Antibody variants against a Propionibacterium dehydratase subunit

The target was the dehydratase medium subunit from Propionibacterium.

Target sequence: MRIVEQTRPTIGVGVGPGASAECIDLIRVGMEEEGVPGSVTRADAGDAAALAHGAALASRLGVGVGVDGRRVAVTTEKLDAARPYLVLDVDAGPERVRAMGADAARLVKRMPLIGIGGDRSGSSRNRGHQ

Starting antibody Fv, numbered sequentially along each chain: VH: QVQLQQSGPRLVRPSQTLSLTCAISGDSVSNDFSAWNWIRQSPSRGLEWLGYTYYQSRWQNDYAVSVKSRITVNPDTSRNQFTLQLNSVTPEDTALYYCARSSGIYGIAYWGQGTLVTVSS VL: QSALTQPASVSGSPGQSITISCTGTSSDIGKHNSVSWYQQHPDKAPKVLLYYVSFRPSGVSSRFSGSKSGNTASLTISGLQAEDQADYHCSSRVDGYNWVFGGGTKLTVL

Backbone model:
């Protein structure tokens, strides 16, 4: 019977104690604009990379976003916990923070990322493998 | 895609209660990212935010001061919809009523089709 | 109760740029970046043009831009086109998730 199993999978969003509500909201707007919902889980500790990887492991979509007081990270369950796919300082500005949420959704959809090949301001990306 | 479909009567007598319903598809009324709003529009007052309901740990509401004593906005999780109840209406409540979904950053991005409600004898 | 103040009407010729102002207080526009602009054609629901002062949703032309300074937000439409003839509304968050709207501006193109 499928009636009780109908929940939509979400991108995991792991949130540390220093993360601002505005930053979390910008990430969720970016995901929504790309059509893939996110679910927030709050944690007592962890940096953005660790939070992202834990969120990816817990997500049925295999993609996670981590937010601490300084950075946003986007990663997949298959990547090394210490080497997230995308990392951004929140000081890069709200447009870039929203783009990180959009790119998490684009990873799920296998679409070109907003952050690829572009801006060097407060952005970095690990290379190598999937 | 999020879509909002309104229903309810278009003519209401003075002193009665105006009741409208907004059915949600593509989202849940209990989604903790979104607030569910009623807004009305008239030539004399333009767009006027009336109030909302949303769920975060518990159901929460707030209303515009101008209607606060007469308005209730309620969720219905079993039917995935929310309602407007405006008591003791007068002809000044004649307006085009919209339901809408909002978030704190995204603003009021999704709107229903609108329901023109006339309050007259 | 803070209402946001917009000019009642503005006009421009095709190809020109116009700016519509939206003035509030330190409790709304002056405090929050949740400031939005909506375009409304006759008999249609409002459509979001900008949110968070200057962000464009996917599919909105780069001819629409937004800014704010102090208690005043501005919508600029560059390269004015006939289909831009519409009503334009601003909104701002107030504390909590409450919203206020401007009175609206009718834009006439030529």
């Amino acid at each position: 019977m499928r009636i009780v199993e109908q929940t939509r999978p979400t991108i995991g969003v792991g949130v540390g104690p220093g993360a601002s509500a505005e930053c979390i909201d910008l990430i969720r707007v970016g995901m929504e604009e790309e059509g893939v919902p996110g679910s927030v889980t709050r944690a007592d500790a962890g940096d953005a990379a660790a939070l992202a990887h834990g969120a990816a492991l817990a997500s049925r979509l295999g993609v996670g976003v981590g937010v601490d007081g300084r950075r946003v990270a986007v990663t997949t369950e298959k990547l090394d916990a210490a080497r997230p796919y995308l990392v951004l300082d929140v000081d890069a500005g709200p447009e870039r923070v929203r783009a990180m949420g959009a790119d998490a959704a684009r990873l799920v959809k296998r679409m070109p990322l907003i952050g690829i090949g572009g801006d060097r301001s407060g952005s970095s990306r690990n290379r190598g493998h999937q | 895609q999020v879509q909002l479909q309104q229903s309810g009567p278009r003519l209401v007598r003075p002193s009665q209660t105006l009741s409208l319903t907004c059915a949600i598809s593509g989202d849940s009324v209990s989604n903790d990212f979104s607030a569910w709003n009623w807004i009305r529009q008239s030539p004399s007052r333009g767009l006027e935010w009336l109030g909302y309901t949303y769920y975060q740990s518990r159901w929460q509401n707030d209303y515009a001061v101008s209607v606060k004593s007469r308005i209730t906005v309620n969720p219905d999780t079993s039917r995935n919809q929310f309602t407007l109840q405006l008591n003791s209406v007068t002809p000044e409540d004649t307006a085009l009523y919209y339901c809408a979904r909002s978030s704190g950053i995204y603003g009021i991005a999704y709107w229903g089709q609108g329901t023109l409600v006339t309050v007259s004898s | 109760q803070s209402a946001l103040t917009q000019p009642a009407s503005v006009s421009g010729s095709p190809g020109q740029s116009i700016t519509i102002s939206c003035t509030g207080t330190s409790s709304d526009i002056g405090k929050h970046n949740s400031v939005s602009w909506y375009q409304q054609h006759p008999d249609k629901a409002p459509k979001v043009l900008l949110y968070y002062v200057s962000f464009r949703p996917s599919g909105v032309s780069s001819r629409f831009s937004g800014s704010k300074s102090g208690n005043t937000a501005s919508l600029t439409i560059s390269g004015l086109q006939a289909e831009d003839q519409a009503d334009y509304h601003c909104s701002s968050r107030v504390d909590g998730y409450n919203w206020v709207f401007g009175g609206g501006t009718k834009l006439t193109v030529l």

All structures and binding changes described here were predicted by computer, and none was measured.

The first candidate carried two mutations in heavy CDR-H1: D to E at position 32 and F to R at position 33. Heavy D32 had formed a salt bridge with target R28, while heavy F33 lay against target D25, R28 and V29. The pair was predicted to be severely damaging. No reliable binding pose emerged, so neither mutation could be singled out, though placing an arginine beside target R28 may have caused repulsion. The starting antibody remained the template, the best design so far and the basis for the next candidate.

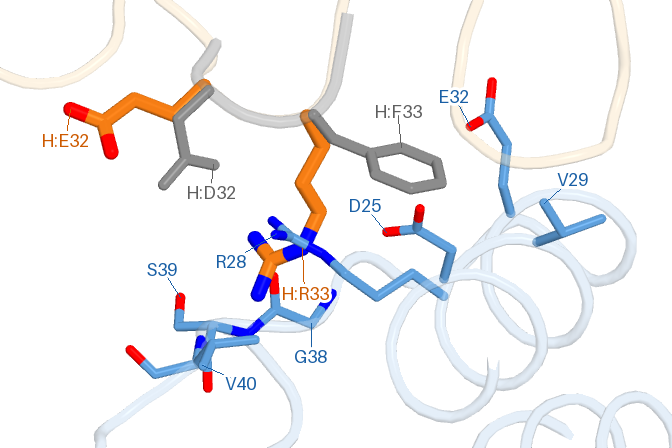
Heavy D to E at position 32 and F to R at position 33, overlaid on the earlier pose, with old side chains gray, new ones orange and target residues, including D25, R28 and V29, blue. Here and below, any dashes link polar atoms that lie close in one sampled model; a bond that most other predictions lack is treated as absent in the text.

Next came P to R at position 57 in light CDR-L2, where the proline only grazed target E33. This was predicted to be advantageous, and the candidate became the template. The arginine found no stable partner, although heavy I105 gained contact with target L26. A positive charge may have suited this acidic surface, but no direct contact explained the gain.

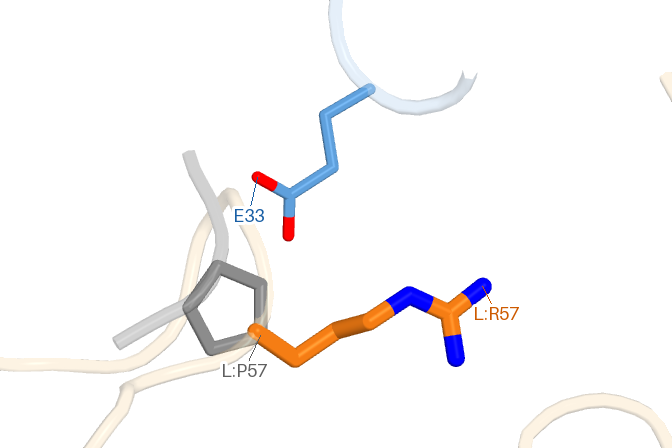
Light P to R at position 57, with target E33.

In the same light-chain loop, F to L at position 55 replaced a ring that rested on target L26, P94, E95 and R98. The mutation was predicted to be advantageous and was carried forward. Leucine kept all those neighbors except L26. New hydrogen bonds linked the light R56 backbone to target R98, the heavy I105 backbone to target D25, and heavy Y106 to target E33. The smaller side chain perhaps let the surfaces settle closer together.

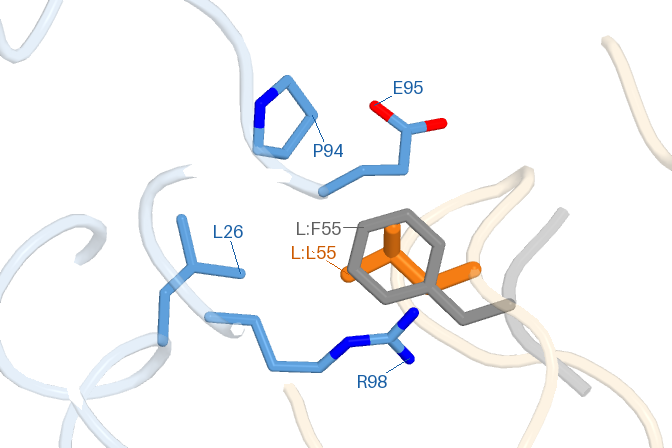
Light F to L at position 55, among target L26, P94, E95 and R98.

The fourth candidate combined S to L at position 103 with Y to L at position 106, both in heavy CDR-H3. The serine had no lasting contact, while the tyrosine touched target V29, E32 and E33 and hydrogen-bonded to the last. Predicted to be advantageous together, both mutations entered the template.

Heavy L103 now covered target V29, heavy L106 sat against target E22, D25 and L26, and heavy I105 shifted its packing to target A21 and E22. The rearranged nonpolar contacts apparently outweighed a lost hydrogen bond from light Y51 to target E33 and the approach of heavy D27 to the similarly charged target E32. Neither leucine could be credited alone.

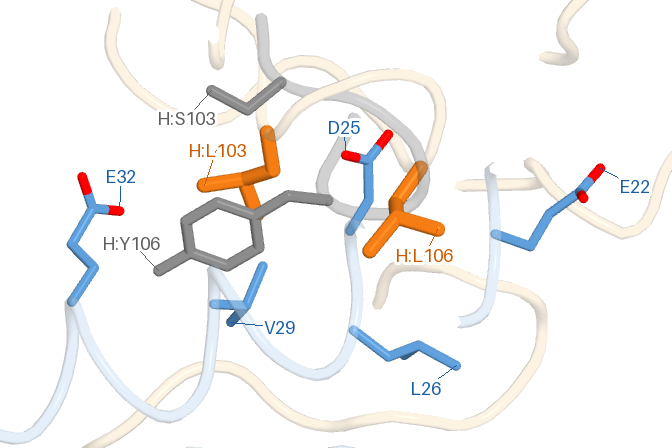
Heavy S to L at position 103 and Y to L at position 106, with the old binder overlaid on the new pose, beside target E22, D25, L26, V29 and E32.

F to E at heavy position 33 put an acid in place of the ring spanning target D25, R28 and V29. The predicted effect was strongly damaging. The glutamate formed a salt bridge with target R28 but left the other two residues, and heavy R101 lost its bridge to target E32. New charge pairing seemed a poor substitute for the ring's broad coverage.

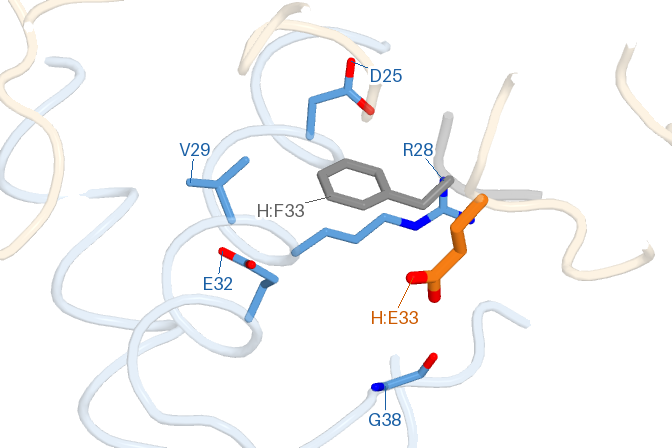
Heavy F to E at position 33, near target D25, R28 and V29.

At the end of heavy CDR-H3, Y to N at position 110 removed a tyrosine that hydrogen-bonded to target E32. This was predicted to be tolerated, with essentially no change, and the template kept its tyrosine. Asparagine made no persistent contact, while heavy L103 moved from target V29 to E32. The hydrogen bond was probably dispensable or offset by repacking.

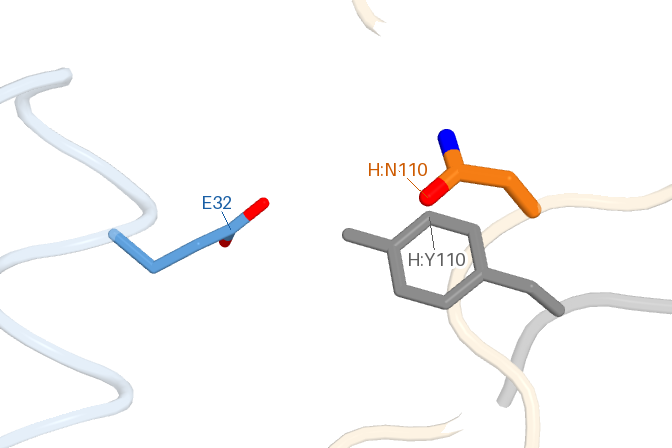
Heavy Y to N at position 110, with target E32.

Another candidate introduced G to H at position 104 in heavy CDR-H3, where glycine just brushed target D25. It was predicted to be highly damaging. Histidine pressed against that aspartate, while heavy L103 and I105 left target V29 and A21 for other partners. The tolerated asparagine had caused similar shifts, so the likelier problem was local: the loop may have needed glycine's small size or backbone freedom.

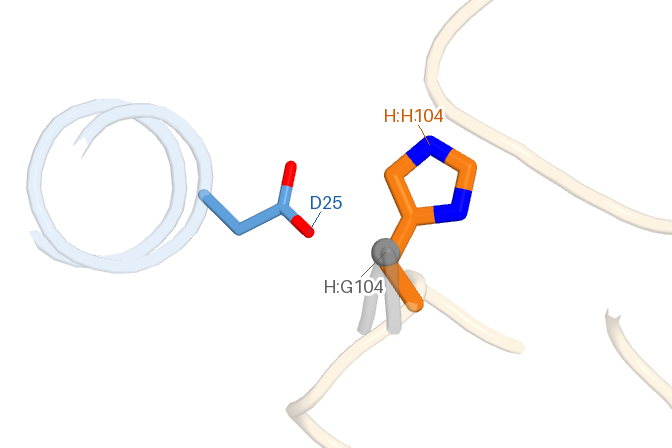
Heavy G to H at position 104, beside target D25.

With L to F at heavy position 106, a ring replaced the leucine lying on target E22, D25 and L26. The prediction was that this would be damaging. Phenylalanine kept target D25 and L26 but traded E22 for V29, which heavy L103 vacated. The bulkier residue may have disturbed how the loop shared out this surface.

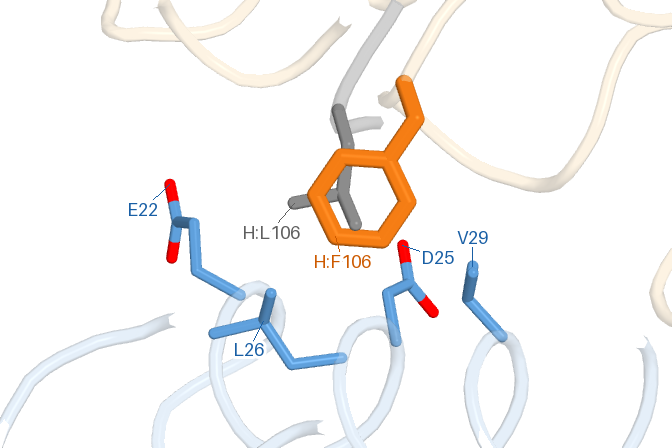
Heavy L to F at position 106, with target E22, D25, L26 and V29.

One residue earlier came I to L at heavy position 105. Isoleucine had contacted target A21 and E22, and its backbone hydrogen-bonded to target D25. The swap was predicted to be tolerated but neutral, so it was not retained. Leucine lost the side-chain contacts and preserved the backbone bond, suggesting that the exact packing here mattered little.

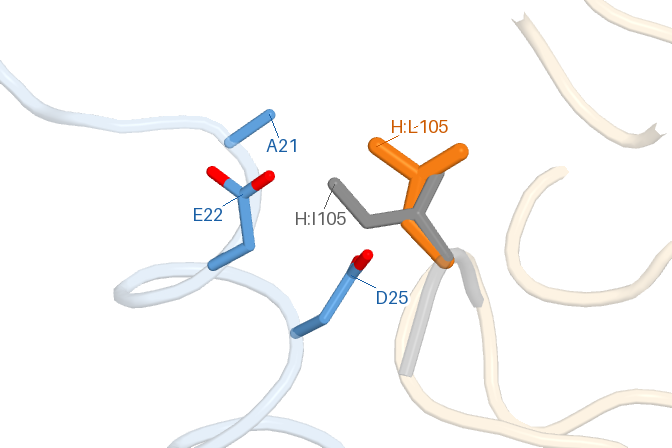
Heavy I to L at position 105, near target A21, E22 and D25.

The tenth candidate carried L to W at heavy position 106, again replacing the leucine against target E22, D25 and L26. Tryptophan was predicted to be severely damaging. Like phenylalanine, it gave up target E22 and took over V29 from heavy L103. The larger ring brought the larger penalty, consistent with a site suited to a compact aliphatic side chain.

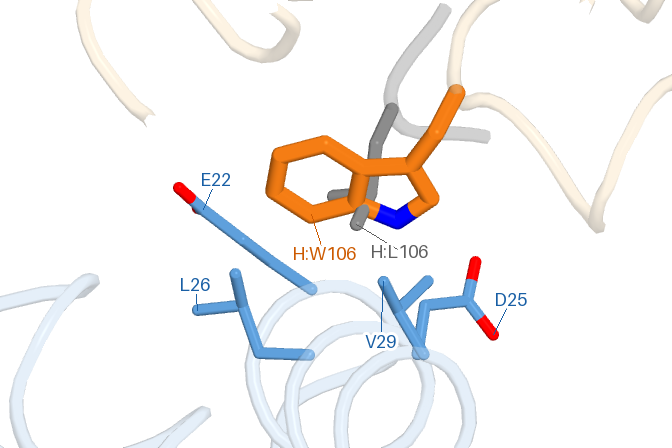
Heavy L to W at position 106, with target E22, D25, L26 and V29.

Y to G at heavy position 110 stripped away the side chain that hydrogen-bonded to target E32. This mutation was predicted to be damaging. Glycine had no stable contact, and heavy L106 slid from target E22 to V29. Since asparagine had lost the same bond without penalty, the cost more plausibly came from extra flexibility or lost support at the loop's base.

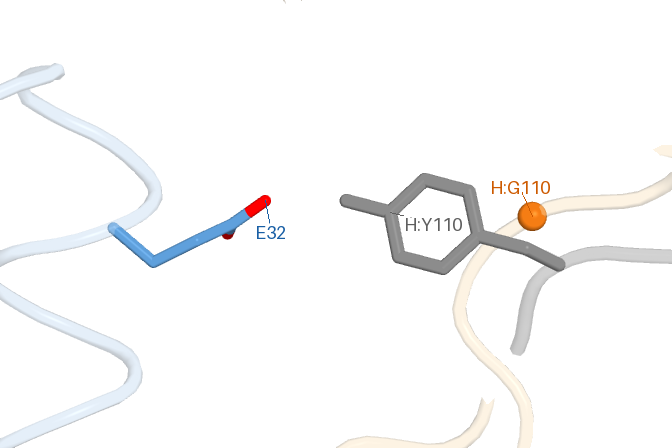
Heavy Y to G at position 110, with target E32.

In light CDR-L3, D to E at position 95 lengthened a residue that had no regular contact with the target. It was predicted to be tolerated, leaving binding about level and the template unchanged. Glutamate likewise stayed clear of the target, as might be expected for a conservative swap outside the interface.

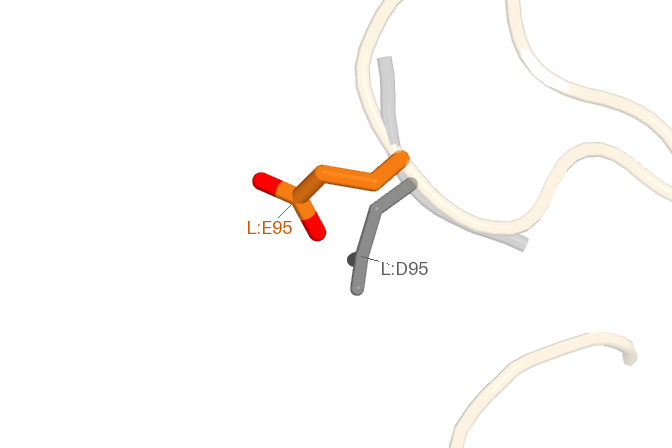
Light D to E at position 95, with no target residue close enough to draw.

The next mutation, F to S at heavy position 33, put a small polar group where the ring met target D25, R28 and V29. It was predicted to be very damaging. Serine reached only target R28. Alongside the glutamate result, this pointed to a need for a broad nonpolar face across this stretch of helix.

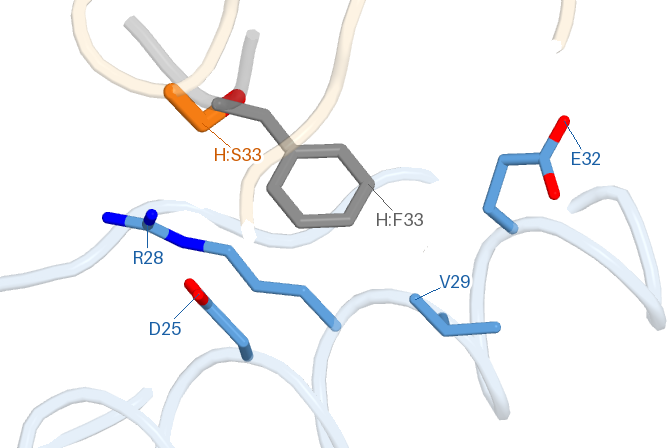
Heavy F to S at position 33, near target D25, R28, V29 and E32.

In the light-chain framework, Y to R at position 51 replaced a tyrosine hydrogen-bonded to target R98. A damaging effect was predicted. Arginine exchanged that bond for a salt bridge with target E33, while heavy I105 and L106 lost contact with target A21 and E22, respectively. A positive charge near target R98 may have cost more than the bridge returned.

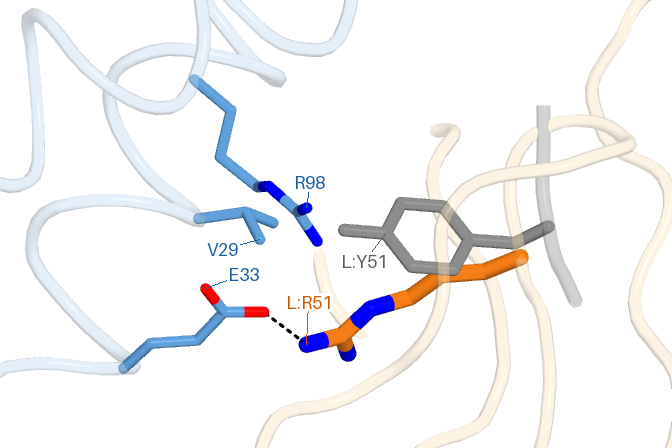
Light Y to R at position 51, with target V29, E33 and R98.

L to Y at light position 55 brought a ring back to where leucine nestled against target P94, E95 and R98. This was predicted to be strongly damaging. Tyrosine touched only target L26 and P94, and the antibody's pose shifted, separating heavy F33 from target D25 and heavy L103 from target V29. As phenylalanine had also ranked below leucine, the site probably had limited room for an aromatic ring, and still less for one bearing a hydroxyl.

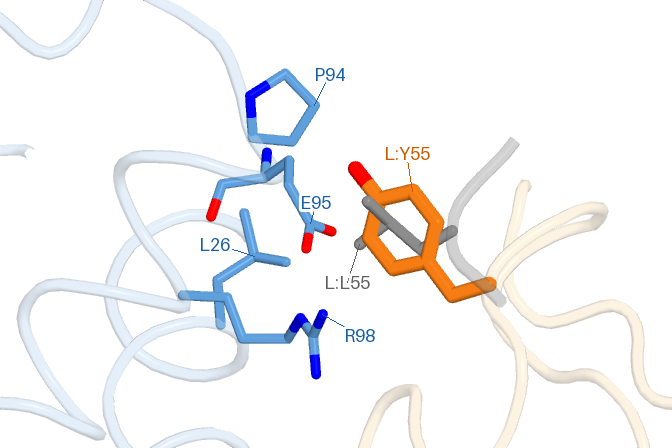
Light L to Y at position 55, among target L26, P94, E95 and R98.

The fourth candidate ranked best overall, with predicted binding far better than the start. It carried light P to R at position 57, light F to L at position 55, heavy S to L at position 103 and heavy Y to L at position 106.

Its sequence: VH: QVQLQQSGPRLVRPSQTLSLTCAISGDSVSNDFSAWNWIRQSPSRGLEWLGYTYYQSRWQNDYAVSVKSRITVNPDTSRNQFTLQLNSVTPEDTALYYCARSLGILGIAYWGQGTLVTVSS VL: QSALTQPASVSGSPGQSITISCTGTSSDIGKHNSVSWYQQHPDKAPKVLLYYVSLRRSGVSSRFSGSKSGNTASLTISGLQAEDQADYHCSSRVDGYNWVFGGGTKLTVL

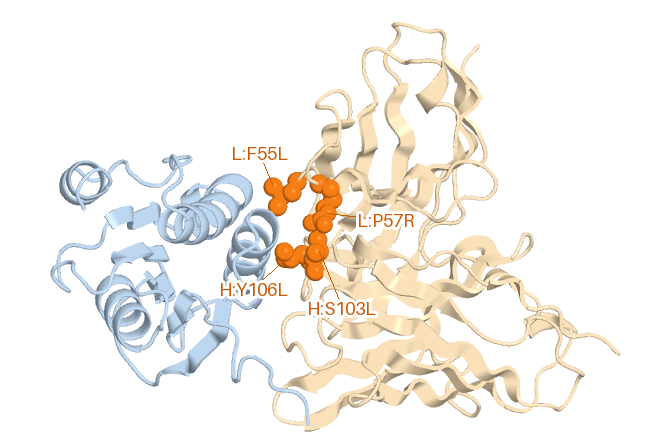
The whole final complex, with the target pale blue, the antibody pale orange and side chains that differ from the start as orange spheres.

Against this helical surface, the predictions favored well-sized nonpolar side chains: phenylalanine at heavy 33 across target D25, R28 and V29, leucine at heavy 106 on target E22, D25 and L26, and leucine at light 55 against target P94, E95 and R98. Heavy L103 added coverage of target V29, though it was never tested alone. They also favored glycine at heavy 104, tyrosine at light 51 and arginine at light 57, while accepting isoleucine or leucine at heavy 105 and tyrosine or asparagine at heavy 110.

Complementary charges surrounded this core in the best model, pairing heavy D32 with target R28, heavy R101 with target E32, light R57 with target E33 and light R93 with target E22. Yet the predictions disfavored trading the rings at heavy 33 or light 51 for new salt bridges. They also argued against shrinking heavy 33, placing glycine at heavy 110, or putting aromatic bulk at heavy 104, heavy 106 or light 55.